Q: The target is an AlpA family phage regulatory protein: MAKETIPTSGMIRPKRLAELLGVSESTIWRKAKNGTLPRPVKLSERVAAFDAVEINRWLAERREVA

The starting antibody Fv, numbered sequentially along each chain, is: VH: QITLKESGPTLVKPTQTLTLTCTVSGFSLTKYNVNWIRQPPGKALEWLGVITLAGITIYNAAFMSRLTITKDNSKNQVVLTMNNMDPVDTATYYCARTDRLDDSEIIAYWGQGTLVTVSS VL: DIQMTQSPSSLSASVGDRVTITCKASQDIDDELAWYQQKPGKAPKLLIYDASRRLTGVPDRFSGSGYGTDFTFTISSLQPEDIATYFCQQYDDFTLTFGQGTKLEIK

This is the structural model for those sequences.
């Protein structure tokens, strides 16, 4: 059975990251602001996303295997 | 009724591998994160890790070298495996569900806990 | 990891007394702190989240306050059924950590 995984490259929208980690989108933003998560990349004036490479490195430090 | 129940051996010898099963009822493992948390006798609770609704695991760094959490959504089971047990690992082991309240992740639903004693 | 330090470690008080327990975080956790009650042989029971918000069904004699690193839990008028150990827990970090607890006894 395929299971949901974090992309190995590209960008992950905040709502999608929240879904994968089982937390609120507000939690994603609070953790990014306080440094607990990697900082998002601004894609446009109104759009930000997380670098999948950075997120996977963050998870590897916590022994995540997708 | 939301319930979580830990089951498995209550006595383990040093160096052996502990396997505990958390059986859940009243909710789907596809919708909620489940944590493993232990409490050595007379000491503070220690968070071991979490498996998310999507199956991603995040472990406490202090335990991650010998800890594996898996789940089977169709069986309503979350499984903790901890290698190389030592007497200091004697504790009551809990599984607990993460809930969302006011955009915060809190832990309100706990299993009854199971005491695991590690001794010769 | 964020260390949570509670004081006092134990406390003896009379029914009707105001009881105060403190928790100090090793770094700023905003208001991301919960308080639990644990009776012997039982799983912890969540009372307060986000430092000051009571969970539905928790008596109003239980309250919490604080922001940043210093947090306070108060029982305004101690009742006999409040005999338990109380502890804080931070969730600012993904690695959850707990205070060592305060054992509360009734004189």
């Amino acid at each position: 059975m395929a299971k949901e995984t974090i992309p190995t490259s590209g960008m992950i929208r905040p709502k999608r990251l929240a879904e994968l980690l089982g937390v609120s989108e507000s939690t994603i933003w609070r953790k990014a602001k306080n440094g607990t998560l990697p900082r998002p990349v601004k894609l446009s004036e109104r759009v930000a996303a997380f670098d999948a490479v950075e997120i996977n490195r963050w998870l590897a430090e916590r022994r995540e295997v997708a | 009724q939301i319930t979580l129940k830990e089951s498995g051996p209550t006595l383990v010898k040093p160096t052996q591998t502990l396997t505990l099963t958390c059986t859940v009822s009243g909710f789907s493992l596809t919708k909620y994160n489940v944590n493993w948390i232990r409490q050595p006798p007379g000491k503070a609770l220690e968070w071991l890790g979490v498996i998310t609704l999507a199956g991603i695991t995040i472990y406490n760094a202090a335990f991650m070298s010998r800890l594996t959490i898996t789940k089977d959504n169709s069986k309503n089971q979350v499984v903790l495996t901890m290698n190389n047990m030592d007497p200091v690992d004697t504790a009551t082991y809990y599984c607990a569900r993460t809930d969302r309240l006011d955009d915060s992740e809190i832990i309100a639903y706990w299993g009854q806990g199971t005491l695991v004693t590690v001794s010769s | 990891d964020i260390q949570m330090t509670q004081s006092p470690s134990s406390l003896s008080a009379s029914v009707g007394d105001r009881v105060t327990i403190t928790c100090k975080a090793s770094q700023d956790i905003d208001d991301e702190l919960a308080w639990y009650q644990q009776k012997p042989g039982k799983a912890p029971k969540l009372l307060i989240y986000d430092a000051s918000r009571r969970l539905t069904g928790v008596p109003d004699r239980f309250s919490g306050s604080g922001y940043g690193t210093d947090f306070t839990f108060t029982i305004s008028s101690l009742q006999p059924e409040d005999i338990a150990t109380y502890f804080c827990q931070q969730y600012d970090d993904f690695t959850l950590t707990f205070g060592q607890g305060t054992k509360l006894e009734i004189k």

A: All structures and binding changes here are computed predictions, not measurements.

Q: Heavy Asn33 hydrogen-bonds to the backbone of target Leu21 and Gly22, and heavy Ile56 rests against target Ile6, Leu20, Leu21 and Leu59. Would heavy N33Y and I56L change binding?

A: Yes, predicted binding is far weaker, so the starting design stays. No reliable binding position emerges. Tyrosine may be too bulky so near the target backbone, though either mutation could be responsible.

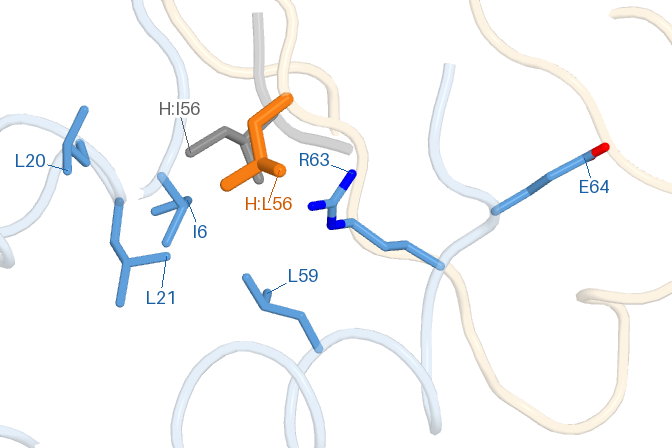
Heavy I56L, with the old side chain gray, the new one orange, and target residues including Ile6, Leu20, Leu21 and Leu59 blue. Each close-up shows one of several predicted models, with close polar atoms joined by dashes; some don't hold up in repeat predictions, and the text doesn't count them.

Q: Heavy Thr52 hydrogen-bonds to the target's Leu20 backbone, and light Phe94 nestles among target Lys31, Thr36, Leu37 and Trp58. Following heavy T52W and I56N with light F94Y, how does the binder compare?

A: It is predicted to bind far worse than the start, and cannot be placed with confidence. Enlarging two contact residues while making a hydrophobic one polar plausibly spoils the fit.

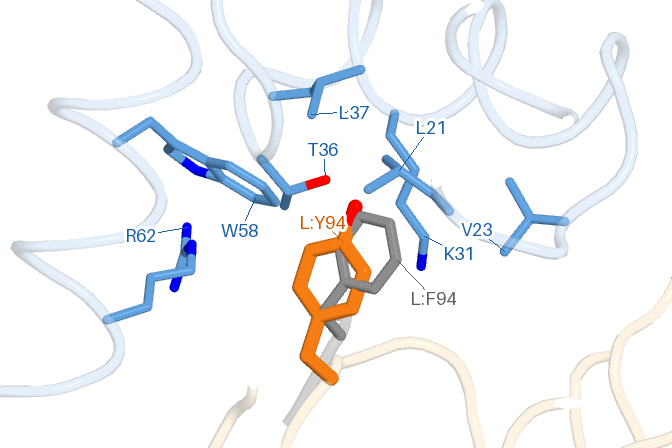
Light F94Y with target Lys31, Thr36, Leu37 and Trp58.

Q: Heavy Ile58 touches target Trp58 and Arg62, while light Asp92 hydrogen-bonds to target Lys31 and Asn34. Do heavy I58L and light D92L compromise recognition?

A: No, predicted recognition improves, making this the best design so far. Heavy Leu58 stays on target Trp58. Light Leu92 keeps its backbone bond to target Lys31 and leans on Asn34, while light Phe94 trades target Leu37 for Leu21. Shedding a charge that is costly to bury may help, but neither mutation is isolated.

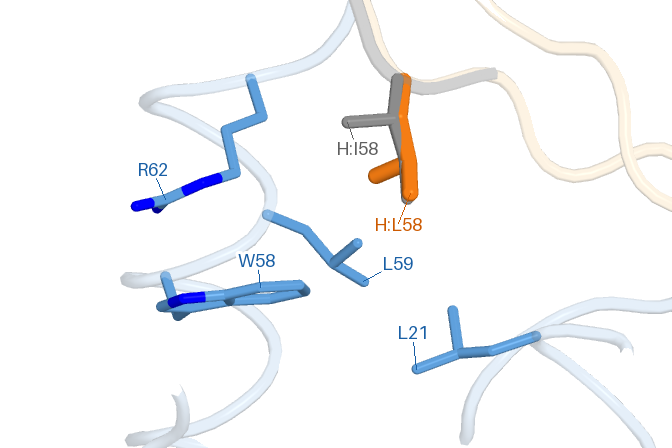
Heavy I58L with target Leu21, Trp58, Leu59 and Arg62.

Q: Heavy Ala54 contacts target Glu4 and Leu20, heavy Gly55 grazes target Lys3, and heavy Leu58 meets target Trp58. What happens with heavy A54F, G55Q and L58D?

A: Predicted binding goes down, and the mutations are dropped. The phenylalanine adds target Glu19, the glutamine reaches Lys3, and the aspartate forms a salt bridge with Arg62. However, heavy position 58 leaves target Trp58, and heavy Tyr59 loses its backbone bond to target Arg62. Exposed charge pairs may not repay those losses.

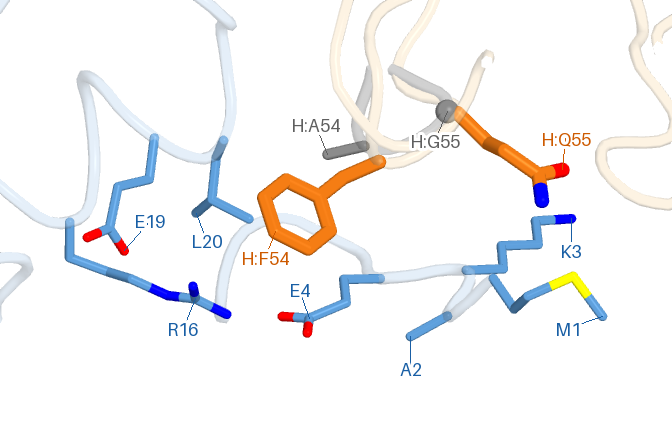
Heavy A54F and G55Q with target Lys3, Glu4, Glu19 and Leu20.

Q: Heavy Thr57 skims target Arg62 and Arg63, while heavy Glu105 lies against target Val23 and Thr27 and hydrogen-bonds to Ser24 and Thr27. Would heavy T57S and E105D make a difference?

A: Yes, modelled binding is weaker than in the best design so far. The serine remains peripheral. The aspartate keeps the hydrogen bonds but loses the snug fit against target Thr27, suggesting that glutamate's extra length matters.

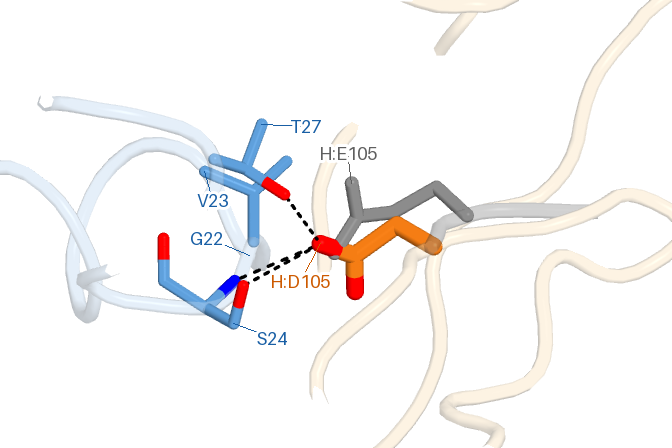
Heavy E105D with target Gly22, Val23, Ser24 and Thr27.

Q: Heavy Leu53 covers target Gly22, and light Glu32 forms a salt bridge with target Arg30. How does the binder fare after heavy L53F and light E32I?

A: It is expected to bind worse, so neither is kept. The phenylalanine still covers target Gly22, but the isoleucine hardly reaches Arg30, and heavy Asn33 loses its bond to target Leu21. The missing salt bridge probably outweighs new light-chain contacts with target Asn34 and Thr36.

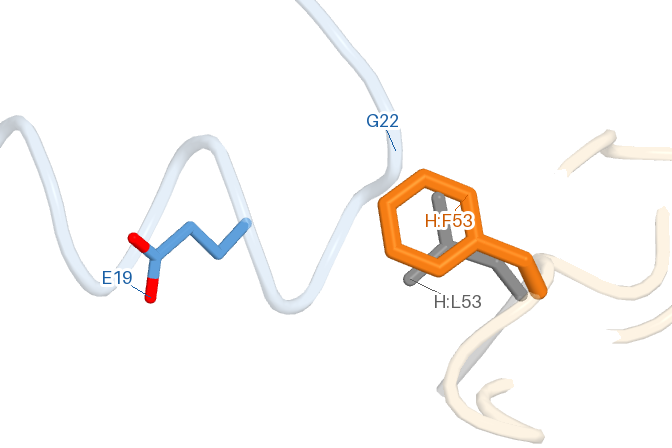
Heavy L53F with target Glu19 and Gly22.

Q: In the best design so far, heavy Ile56 touches target Ile6, heavy Glu105 holds target Ser24 and Thr27, and light Leu92 meets target Lys31 and Asn34. Do heavy I56L and E105D with light L92D compromise recognition?

A: Yes, predicted recognition suffers, and the step is set aside. Heavy Leu56 adds target Leu20, and light Asp92 regains its hydrogen bond to target Asn34. But heavy Asp105 again fits less closely against target Thr27, and heavy Asp103 loses its bond to that threonine. The shorter acid or the restored charge could be the cause.

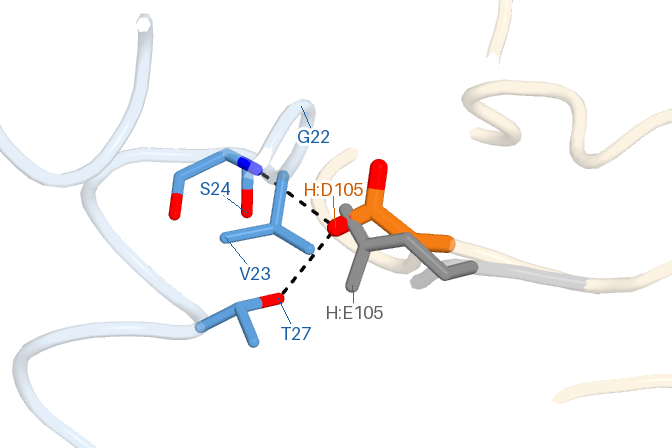
Heavy E105D beside target Val23, Ser24 and Thr27.

Q: Heavy Asn33 holds the target backbone at Leu21 and Gly22, heavy Gly55 brushes target Lys3, and light Phe94 contacts target Leu21, Lys31 and Trp58. What happens with heavy N33M and G55E plus light F94M?

A: Computed binding falls sharply, and none is retained. There is no dependable complex to inspect, but methionine offers neither an amide's hydrogen bonding nor a ring's flat face, which may explain the loss.

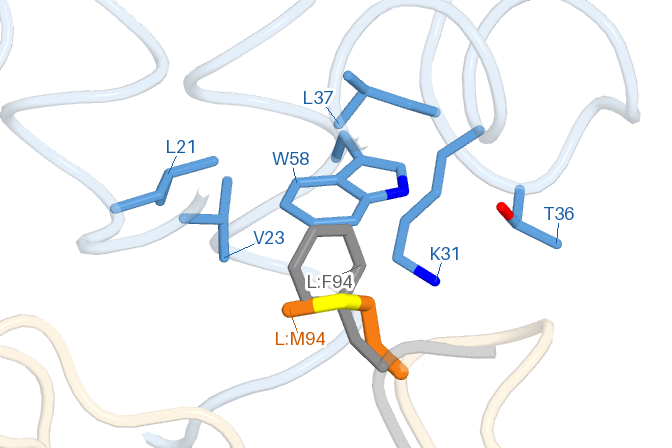
Light F94M with target Leu21, Lys31, Leu37 and Trp58.

Q: Would heavy N33H and light F94V, replacing that same backbone-binding amide and that same ring, leave binding any different?

A: Yes, it is predicted to be far weaker than in the best design so far, again without a trustworthy arrangement. Histidine may not match asparagine's geometry, and valine may leave the ring's space underfilled.

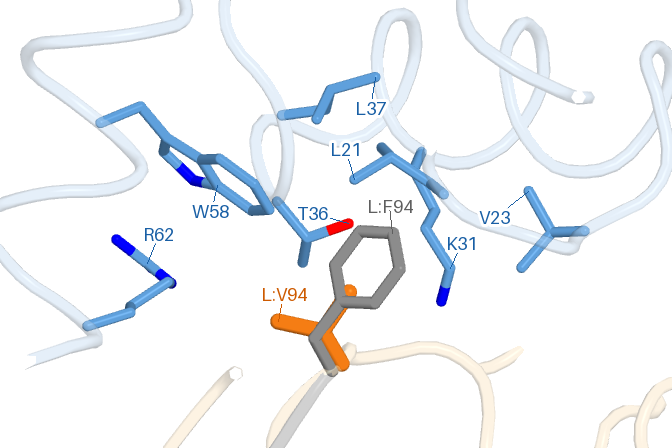
Light F94V with target Leu21, Val23, Lys31 and Trp58.

Q: Heavy Gly55 scarcely reaches target Lys3, while light Leu92 bonds through its backbone to target Lys31 and rests on Asn34. How does the binder compare following heavy G55V and light L92N?

A: It is predicted to bind better and becomes the best design so far. Heavy Val55 settles against target Lys3. Light Asn92 keeps the bond to target Lys31 and hydrogen-bonds to Asn34 through both backbone and side chain. Light Phe94 regains target Leu37, though heavy Leu53 leaves target Gly22. Both the added packing and an uncharged hydrogen-bonding partner may contribute.

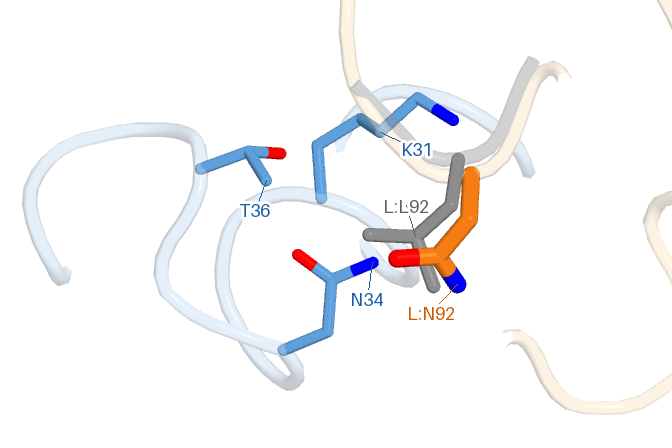
Light L92N with target Lys31, Asn34 and Thr36.

Q: Light Asn92 now bonds to target Lys31 and Asn34, and light Phe94 sits among target Leu21, Lys31, Leu37 and Trp58. Do light N92D and F94Y compromise recognition?

A: Yes, predicted recognition is severely compromised, and both are discarded. The aspartate loses only the backbone bond to target Asn34, but the tyrosine abandons all the ring's partners for target Arg62. Its hydroxyl is probably unwelcome in that largely hydrophobic pocket, although the added charge may also cost something.

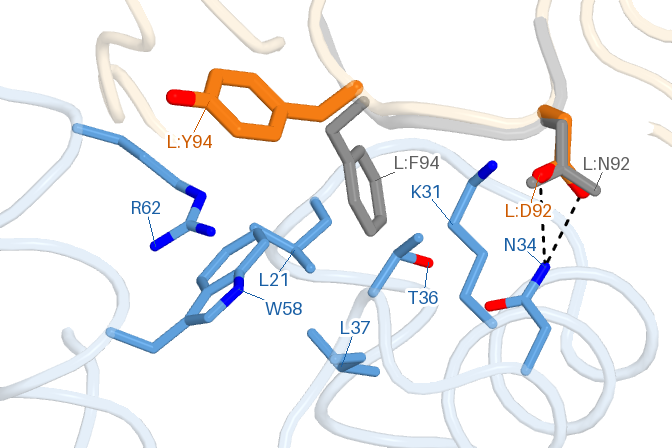
Light F94Y and N92D with target Leu21, Lys31, Asn34, Trp58 and Arg62.

Q: Heavy Leu58 touches target Trp58, heavy Arg100 hydrogen-bonds to the target's Val23 backbone, and heavy Glu105 bonds to target Ser24 and Thr27. What happens with heavy L58M, R100V and E105A?

A: Binding is expected to go down, leaving the best design so far unchanged. The methionine spreads across target Trp58, Leu59 and Arg62, but the valine merely rests on target Val23 and the alanine hardly meets it. Extra hydrophobic contact apparently cannot replace the lost hydrogen bonds.

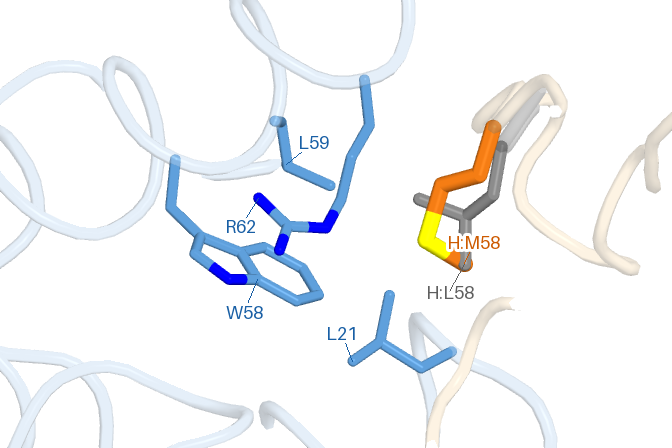
Heavy L58M with target Leu21, Trp58, Leu59 and Arg62.

Q: With heavy Glu105 bonded to target Ser24 and Thr27, and light Phe94 in its pocket by target Trp58, would heavy E105L and light F94R alter binding?

A: Yes, modelled binding is far weaker, and neither carries forward. No convincing complex forms. Presumably it is costly to remove a hydrogen-bonding side chain while putting a charge into a greasy pocket beside target Lys31.

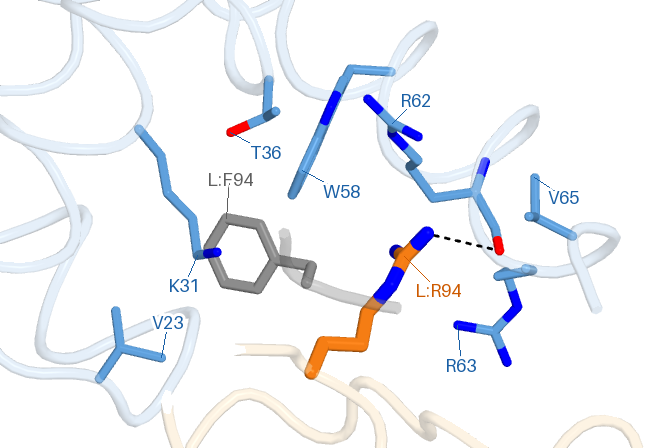
Light F94R with target Lys31, Thr36, Trp58 and Arg62.

Q: Heavy Ala54 lies against target Glu4 and Leu20, and light Glu32 pairs with target Arg30 and Lys31. Following heavy A54F and light E32Y, how does the binder compare?

A: It is predicted to bind far worse than the best design so far. The phenylalanine again adds target Glu19, and the tyrosine hydrogen-bonds to target Arg30. Yet the salt bridges vanish, along with binder backbone bonds to target Arg30, Lys31 and Asn34. Losing the acid probably loosens this patch, though the bulkier heavy residue may share the blame.

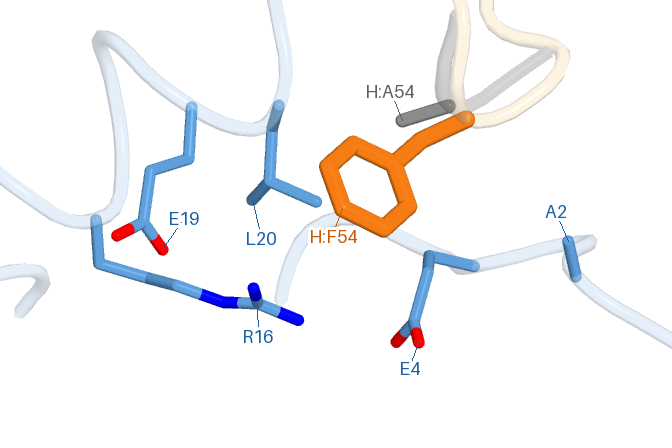
Heavy A54F with target Glu4, Arg16, Glu19 and Leu20.

Q: Heavy Ala108, light Asp31 and light Leu55 make no lasting contact with the target. Do heavy A108L with light D31K and L55A compromise recognition?

A: No, predicted recognition improves, and all three are kept. The new residues make no consistent target contact either, and some contacts elsewhere, with target Leu20, Gly22 and Ser24, are lost. The contacts do not explain this gain.

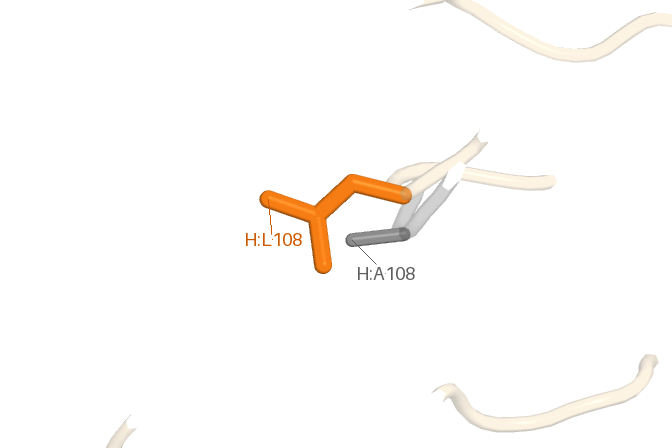
Heavy A108L, with no target residue near enough to be drawn.

Q: Which design is best overall?

A: The one from that step, which is predicted to bind far better than the start, with moderate confidence in its interface. It carries heavy G55V, I58L and A108L, and light D31K, L55A and D92N: VH: QITLKESGPTLVKPTQTLTLTCTVSGFSLTKYNVNWIRQPPGKALEWLGVITLAVITLYNAAFMSRLTITKDNSKNQVVLTMNNMDPVDTATYYCARTDRLDDSEIILYWGQGTLVTVSS VL: DIQMTQSPSSLSASVGDRVTITCKASQDIDKELAWYQQKPGKAPKLLIYDASRRATGVPDRFSGSGYGTDFTFTISSLQPEDIATYFCQQYNDFTLTFGQGTKLEIK

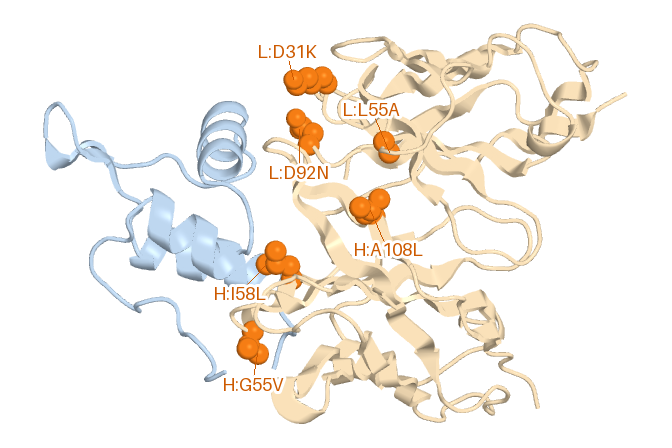
The whole final complex, with the target pale blue, the binder pale orange, and side chains that differ from the start as orange spheres.

Q: What does this target want from a binder?

A: The mutations come in groups, so each preference is an inference. The predictions favor phenylalanine at light 94, among target Leu21, Lys31, Leu37 and Trp58, and small polar residues, heavy Asn33 and Thr52, against the target backbone around Leu20 and Leu21. They favor keeping the hydrogen bonds from heavy Arg100, Asp103 and Glu105 to the target stretch from Val23 to Arg30, and an acid at light 32 facing target Arg30 and Lys31.

Around that core, they favor aliphatic side chains at heavy 55, 56 and 58, against target Lys3, Ile6 and Trp58 respectively, and a neutral residue at light 92 beside target Asn34. They disfavor designs that replace light Phe94, even with tyrosine, enlarge heavy Asn33 or Ala54, shorten heavy Glu105, or remove the charge of light Glu32, even when new contacts appear elsewhere.